# Fitting a minibinder to 7-carboxy-7-deazaguanine synthase

Let's begin with the surface we are covering. It belongs to a bacterial 7-carboxy-7-deazaguanine synthase and is assembled from pieces of helix, strand and loop. Alanines, prolines, leucines and a tryptophan offer nonpolar surface, with arginines and glutamines set among them.

Here is the target: MTARSPSARASASTRPRRRSTTGTRASSSTCCDSSLTTTPDRRLPVAPVAALPARQRLRINEIFYSIQGESTFAGRPCVLVRLTGCQMRCTWCDTEYSFYEGAWMRVDDVIERVLSYDCPLAEVTGGEPLLQPGVHTLMSGLCDQGLEVLLETGGGLDISGVDPRVRRIVDLKCPASGEVSNNHWPNLLDLRATDEVKLVVQDRDDYEWAREAIREHRIDRRCAVHLSPVWDALEPAQLASWVLEDGLPVRVSLQLHKALWGGEARGV

And here is our starting minibinder, 74 residues long: QDFSKLFAGNDEAFEAFLELYLPEYAEFFSAEDAAEDFAEYVNFNNPKQLKLFRKYMKKYYPDYDIDAFVAEKQ

Modelled complex:
Amino acid sequence: MTARSPSARASASTRPRRRSTTGTRASSSTCCDSSLTTTPDRRLPVAPVAALPARQRLRINEIFYSIQGESTFAGRPCVLVRLTGCQMRCTWCDTEYSFYEGAWMRVDDVIERVLSYDCPLAEVTGGEPLLQPGVHTLMSGLCDQGLEVLLETGGGLDISGVDPRVRRIVDLKCPASGEVSNNHWPNLLDLRATDEVKLVVQDRDDYEWAREAIREHRIDRRCAVHLSPVWDALEPAQLASWVLEDGLPVRVSLQLHKALWGGEARGV
Amino acid sequence: QDFSKLFAGNDEAFEAFLELYLPEYAEFFSAEDAAEDFAEYVNFNNPKQLKLFRKYMKKYYPDYDIDAFVAEKQ
């Protein structure tokens, strides 16, 4: 089984030739062939990926093999699939490049790429993966292949349609994100024991908000809860001290990949 | 599953979905095909989503009567 490339973005080489929606024929043969085949036959293309139903294609920022950095799976080798697009603009987002960058891939080709790494753990993330209907086809397909599948989602979209075999890591946005009003609170009623909730904390006000949200909704009684400090804004030791002082039943979750490769690395 | 509920009334997510998909659709599909395909993801009981759907269809298919399409679907 060949190790696949890189933290690089999805390759354009998987892209089918474009088909014109206006009926533009592949450039008609110049006069040399007035035959019944007036269209260049090499232009009868496999439909471009963009022509597939939304459930069969994905806009992919990057697919790469790394270490899972932020969950109860932290420290395990993992294939990460980062989908393009996000509806949120969290102030501390370190993956803003994934909002627009990417290439269209067939879901089947994404699955094949993930399998090429010969790794039993895959993580679907982004942006916001749930923007793309094809993400459900991807996650179920990976589960069908026997992989453990993680979904990282920003918590603004309904999670109830996600395949029950998928372990969902659901953000709950604190006020400093600028996105607290966009939390989809009904998701907390749909949590499974195999899910995880992550709250990214920038400062003391965020911590106090998170503490009260966890207590009010009894999130820790449903699944693992992580508090993660904003990189370079909140010292991990400070967050840990607050958690210990309150006896809060959470995990202090560091961004292991940033500890390994630094805060500015991409594709890790 | 019912894709018209995919965005749970999140208008920003619906707009992000349209911006993600429609530009490339416009390169490959007629307005009629695009309108039919995207109708599956539109909550026709949500006035803001309808307004966004019309806006983006007009942006990428300016000669198409999307208002007539929406009226027929309602």

The binder's first helix makes most of the contacts, running from target Gln87 and Leu157, past Pro133 and Trp104, to Pro48 and Ala50. Its second helix meets target Ala54, Arg55 and Pro133, and its N-terminal loop also lies against the target.

Every structure and outcome I describe reflects a computer prediction of the interface rather than a measurement at the bench. Each trial edits the best design so far, which I'll call the incumbent, and is compared with it.

## Trial 1: Phe17Met

We start in the first helix with Phe17Met, and the variant ranks far lower than the starting design. Binder Phe17 rests against target Pro133, whereas with methionine the prediction cannot place the binder reliably at all. Aromatic rings stack well on proline, so a reasonable inference is that a flexible chain cannot replace that flat face. We keep the phenylalanine.

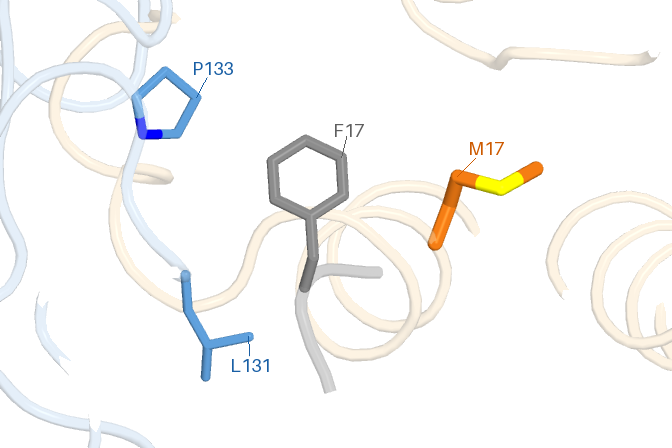
Phe17Met, with the variant laid onto the earlier design's pose, shows the old side chain in gray, the new one in orange, and target Leu131 and Pro133 in blue. These views use one predicted model apiece and draw its polar contacts as dashes; only those that persist from model to model count as bonds in the text.

## Trial 2: Glu40Trp

Now we try Glu40Trp in the second helix, and predicted binding is far weaker. Binder Glu40 forms a salt bridge with target Arg55; the tryptophan variant has no trustworthy bound arrangement. The edit removes a negative charge and adds a bulky ring, and either could be responsible. Glu40 stays.

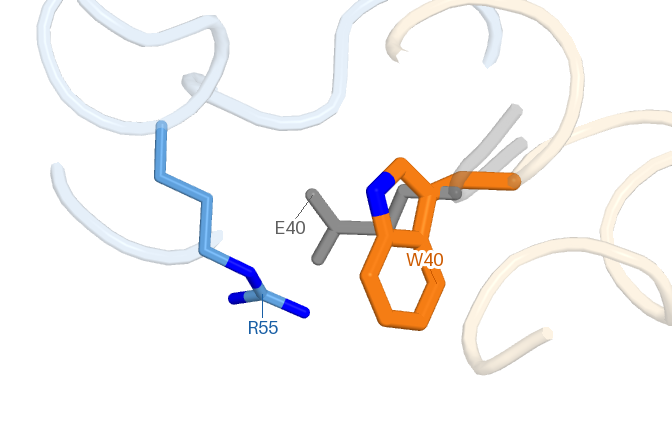
Glu40Trp is shown beside target Arg55.

## Trial 3: Phe3Tyr

With Phe3Tyr, in the N-terminal loop, the design scores above the incumbent. The phenylalanine lies against target Arg55 and Pro133, while the tyrosine keeps only Arg55. Farther away, binder Phe28 loses touch with target Ala50.

A hydroxyl may suit the polar surroundings of an arginine, but no new hydrogen bond appears, and the contacts don't explain the gain. We carry Tyr3 forward.

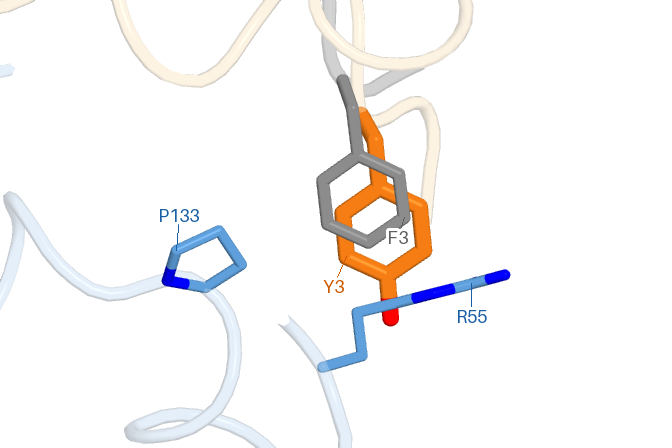
Phe3Tyr appears with target Arg55 and Pro133.

## Trial 4: Glu12Lys

Next comes Glu12Lys, a charge reversal in the first helix, and the ranking is essentially unchanged. Glutamate and lysine alike only graze target Gln87, which suggests that the charge here has little to act on. The incumbent stands, still with Glu12.

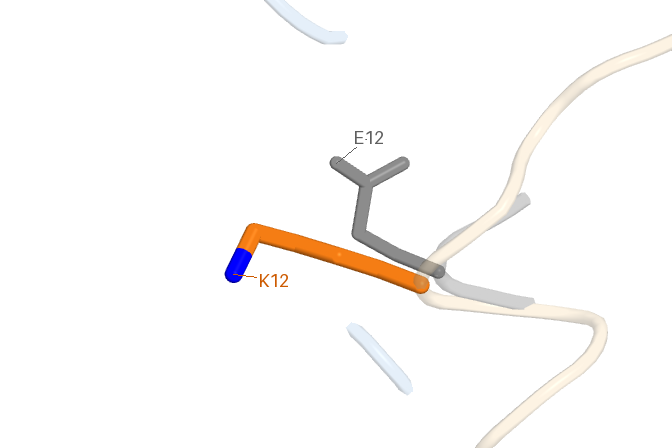
Glu12Lys is shown with no target residue near enough to draw.

## Trial 5: Glu12Lys + Leu20Met + Asn46Asp

The combination Glu12Lys + Leu20Met + Asn46Asp is expected to be a much stronger binder. Binder Lys12 now settles against target Gln87, which the glutamate only brushed. Further along the first helix, Leu20 touched target Arg59, Trp104 and Gln132, and Met20 retains the tryptophan and glutamine. Binder position 46, in a loop, has no lasting contact before or after.

Around these edits, binder Glu24 gains a salt bridge with target Arg57, binder Tyr25 gains a hydrogen bond to the backbone of target Ala54, and binder Ala16 leaves target Gln87. Perhaps the flexible methionine lets the helix seat differently, but we can't credit any single edit; we know only that Glu12Lys alone made little difference. All three go into the new incumbent.

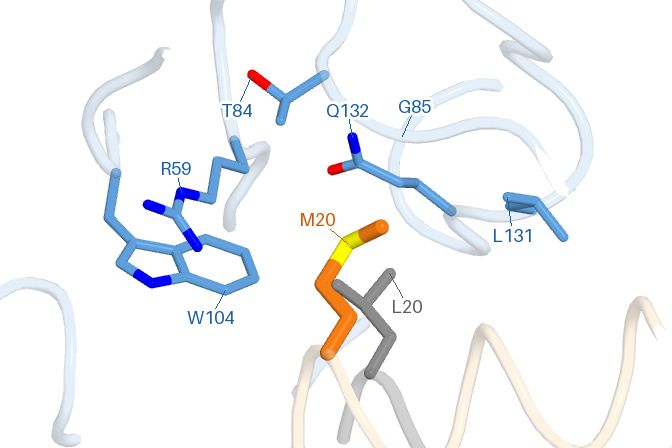
Leu20Met is drawn among target Arg59, Thr84, Gly85, Trp104, Leu131 and Gln132.

## Trial 6: Tyr21Glu + Ala26Leu + Asp37Ile

Under Tyr21Glu + Ala26Leu + Asp37Ile, the modelled interface deteriorates sharply. Consider how much binder Tyr21 does from the first helix: it nestles among target Ala54, Arg57, Trp104, Gln132 and Pro133, and hydrogen bonds to that glutamine. Glutamate offers only a salt bridge to target Arg57. Binder position 26 has no steady contact either way, and position 37, in the second helix, loses a glancing touch on target Pro53.

The binder's neighboring residues also let go: Glu24 loses its bridge to target Arg57, Tyr25 its hydrogen bond to target Ala54, and Tyr41 its contact with target Arg55. Removing the ring is the likeliest cause, though that edit isn't tested alone. We keep none of the three.

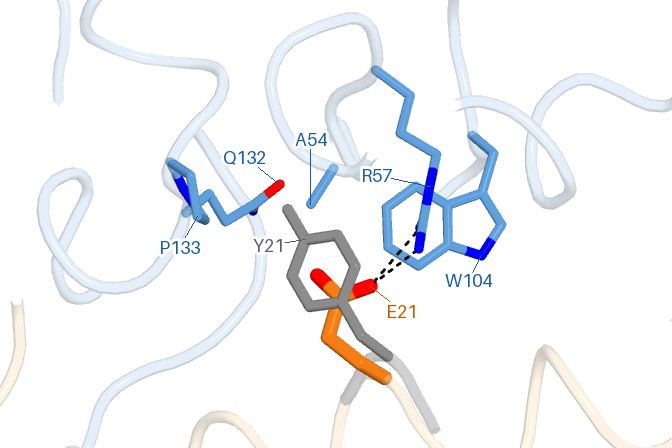
Tyr21Glu is shown with target Ala54, Arg57, Trp104, Gln132 and Pro133.

## Trial 7: Tyr3Arg

Back in the N-terminal loop, Tyr3Arg ranks lower than the incumbent. Where tyrosine leaned on target Arg55, the new arginine brings a positive charge close to it, so repulsion is a plausible reason. Binder Tyr41 also comes away from target Arg55, and the binder again loses the Glu24 bridge to target Arg57 and the Tyr25 hydrogen bond. We stay with Tyr3.

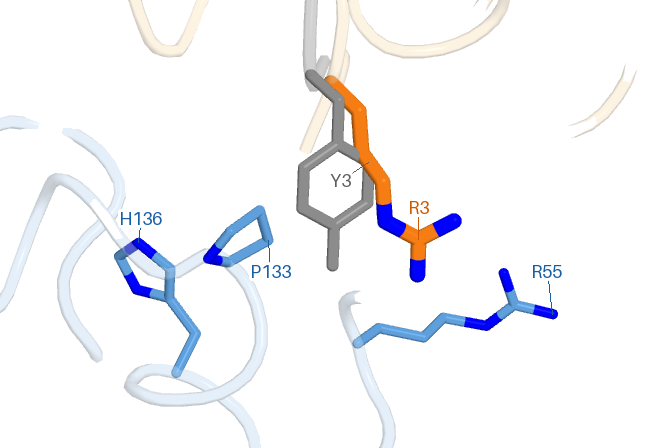
Tyr3Arg appears alongside target Arg55, Pro133 and His136.

## Trial 8: Glu27Lys

Glu27Lys reverses a charge late in the first helix, and it scores far below the incumbent. Neither side chain holds a steady contact with the target. Yet binder Glu24 loses both its bridge to target Arg57 and its hydrogen bond to target Trp104, and binder Tyr25 loses its bond to target Ala54.

Direct contacts at position 27 don't explain this. One guess is that lysine is unwelcome, even at a distance, near an arginine-rich surface. Glu27 remains.

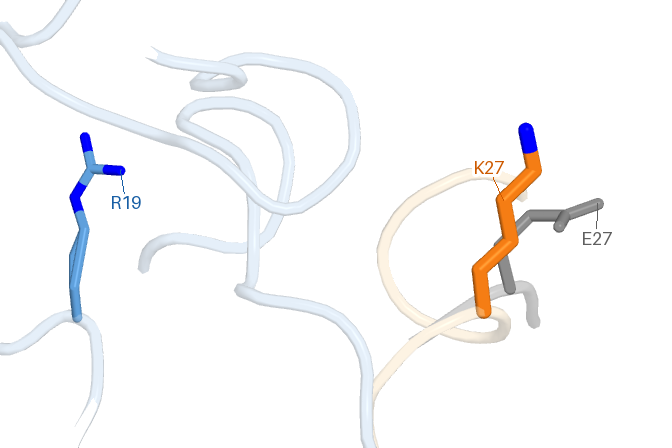
Glu27Lys is drawn with target Arg19.

## Trial 9: Ala13Asp

Near the start of the same helix, Ala13Asp makes predicted binding far weaker. The alanine's methyl group tucks against target Gln87 and Leu157; with aspartate, no convincing complex emerges. The larger side chain may not fit, and burying a charge beside a leucine would probably add to the cost. We retain Ala13.

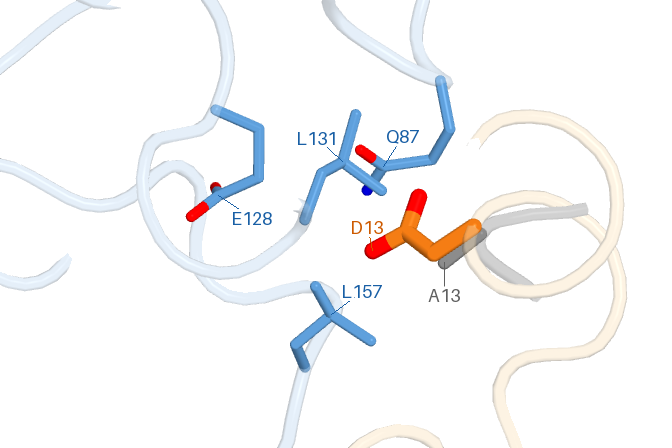
Ala13Asp, laid onto the earlier design's pose, is shown with target Gln87, Glu128, Leu131 and Leu157.

## Trial 10: Met20Ile

The Met20Ile variant is expected to be a weaker binder. Isoleucine keeps methionine's contacts with target Trp104 and Gln132 and adds target Leu131, while binder Ala16 returns to target Gln87. But polar links disappear: binder Tyr21 to target Gln132, binder Glu24 to target Arg57, and binder Tyr25 to target Ala54.

Isoleucine branches right next to the backbone, and I would infer that this shape nudges the helix out of position. Notice that extra packing need not improve a design. Met20 stays.

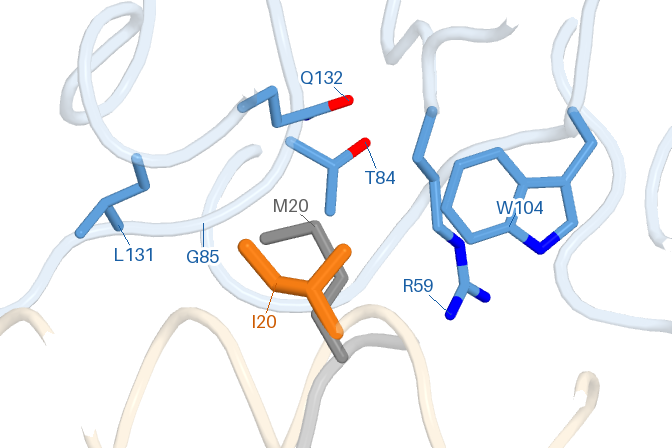
Met20Ile appears among target Arg59, Thr84, Gly85, Trp104, Leu131 and Gln132.

## Trial 11: Tyr41Leu

In the second helix we try Tyr41Leu, and the modelled interface deteriorates badly. The tyrosine spans target Ala54, Arg55 and Pro133, while leucine reaches only the proline. Binder Phe17 picks up target Ala54 and binder Met20 picks up target Arg59, but binder Lys12 leaves target Gln87 and binder Glu24 loses its bridge to target Arg57. It seems this position needs a ring's reach as well as nonpolar character. We keep Tyr41.

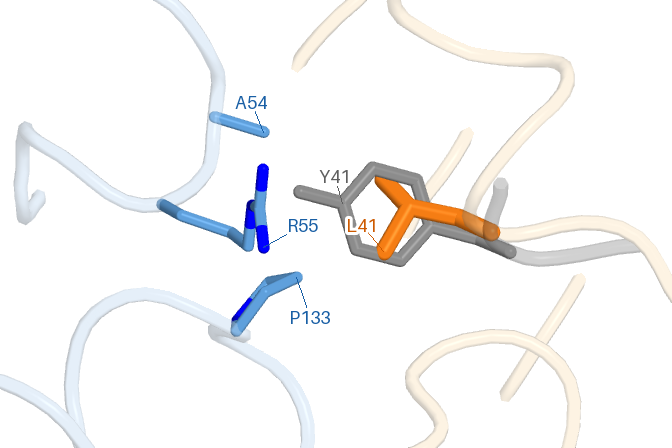
Tyr41Leu is shown with target Ala54, Arg55 and Pro133.

## Trial 12: Leu6Thr

Leu6Thr, in the N-terminal loop, ranks higher than the incumbent. The leucine sat against target Pro133 and His136. Thr6 instead makes a backbone-to-backbone hydrogen bond with target Asp158. Binder Lys5 now meets that aspartate too, and binder Tyr3 moves from target Arg55 to His136 and Gly161. Meanwhile, binder Lys12 gives up target Gln87, and binder Ala13 gives up target Leu157.

Because the new bond uses the backbone, threonine's contribution is probably indirect: a smaller, more polar residue may let the loop take a different path. This becomes our incumbent.

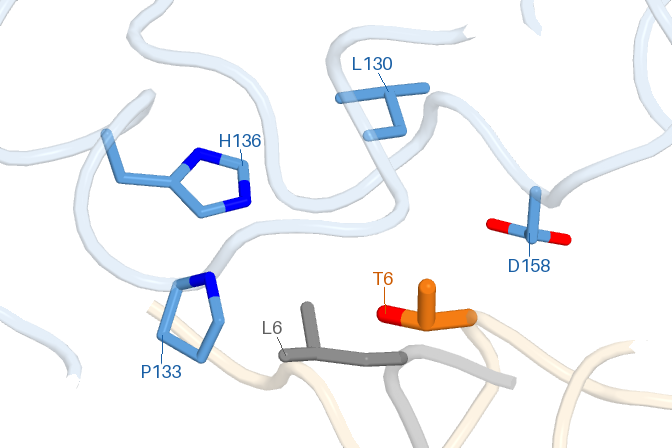
Leu6Thr is drawn with target Leu130, Pro133, His136 and Asp158.

## Trial 13: Ala13Ile

With Ala13Ile, predicted binding is much weaker. Binder Ala13 still rests on target Gln87 in the incumbent, but the isoleucine variant cannot be positioned with any confidence. A charged replacement and a nonpolar one have now fared alike, which points to limited room as the shared problem. The alanine stays.

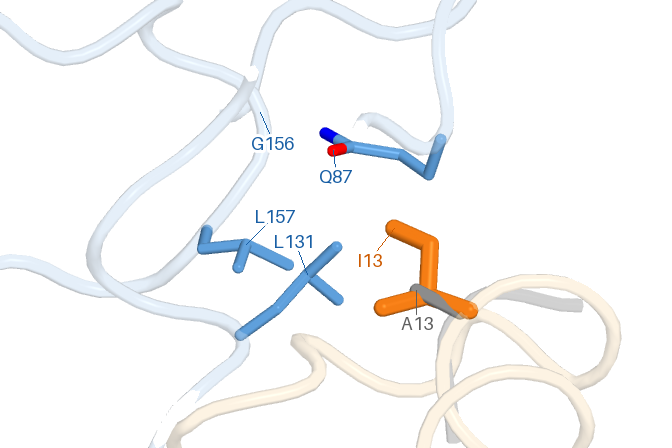
Ala13Ile appears with target Gln87, Leu131, Gly156 and Leu157.

## Trial 14: Met20Phe

Met20Phe scores about level with the incumbent. Both side chains lie against target Trp104, and target Leu157 trades a contact with binder Asn10 for one with binder Thr6. So position 20 appears to tolerate a ring, consistent with isoleucine's difficulty being shape rather than bulk. The incumbent keeps Met20.

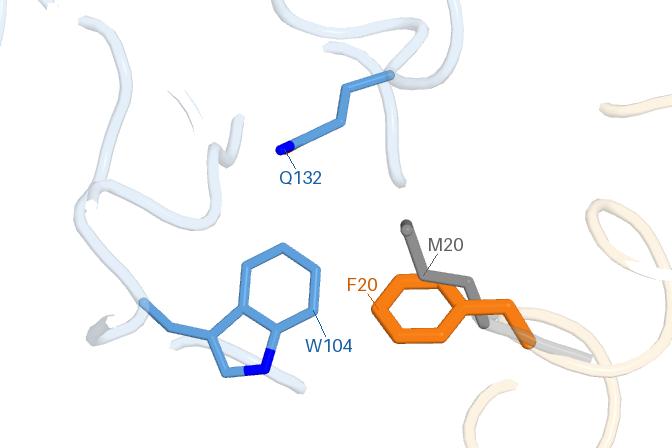
Met20Phe is shown beside target Trp104 and Gln132.

## Phe3Tyr + Leu6Thr + Glu12Lys + Leu20Met + Asn46Asp

The best design overall is the one from trial 12, and it is expected to be a far stronger binder than our starting point. Its interface is predicted with confidence.

Here is its sequence: QDYSKTFAGNDKAFEAFLEMYLPEYAEFFSAEDAAEDFAEYVNFNDPKQLKLFRKYMKKYYPDYDIDAFVAEKQ

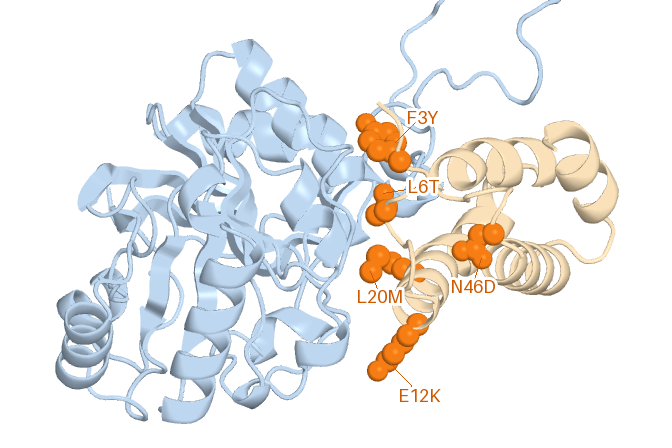
The whole final complex shows the target in pale blue and the binder in pale orange, with side chains that differ from the start as orange spheres.

So what does this target want from a binder? The predictions favor an aromatic center, with binder Phe17, Tyr21 and Tyr41 gathered around target Pro133, and Tyr21 also reaching target Ala54, Arg57 and Trp104. Beside that tryptophan, binder position 20 takes methionine or phenylalanine, while position 13, against target Gln87, does best as a small alanine.

Around this center they favor acidic side chains: binder Glu24 facing target Arg57, binder Glu40 facing target Arg55, and binder Glu27 despite its lack of a steady partner. Binder Tyr25 adds a hydrogen bond to the backbone of target Ala54. In the binder's loop, they favor Tyr3 against target His136 and Gly161, and Thr6 pairing its backbone with target Asp158.

What the predictions discourage is replacing the central rings, enlarging binder position 13, putting isoleucine at 20, swapping the acid at 40 for a bulky ring, or placing positive charge at 3 or 27.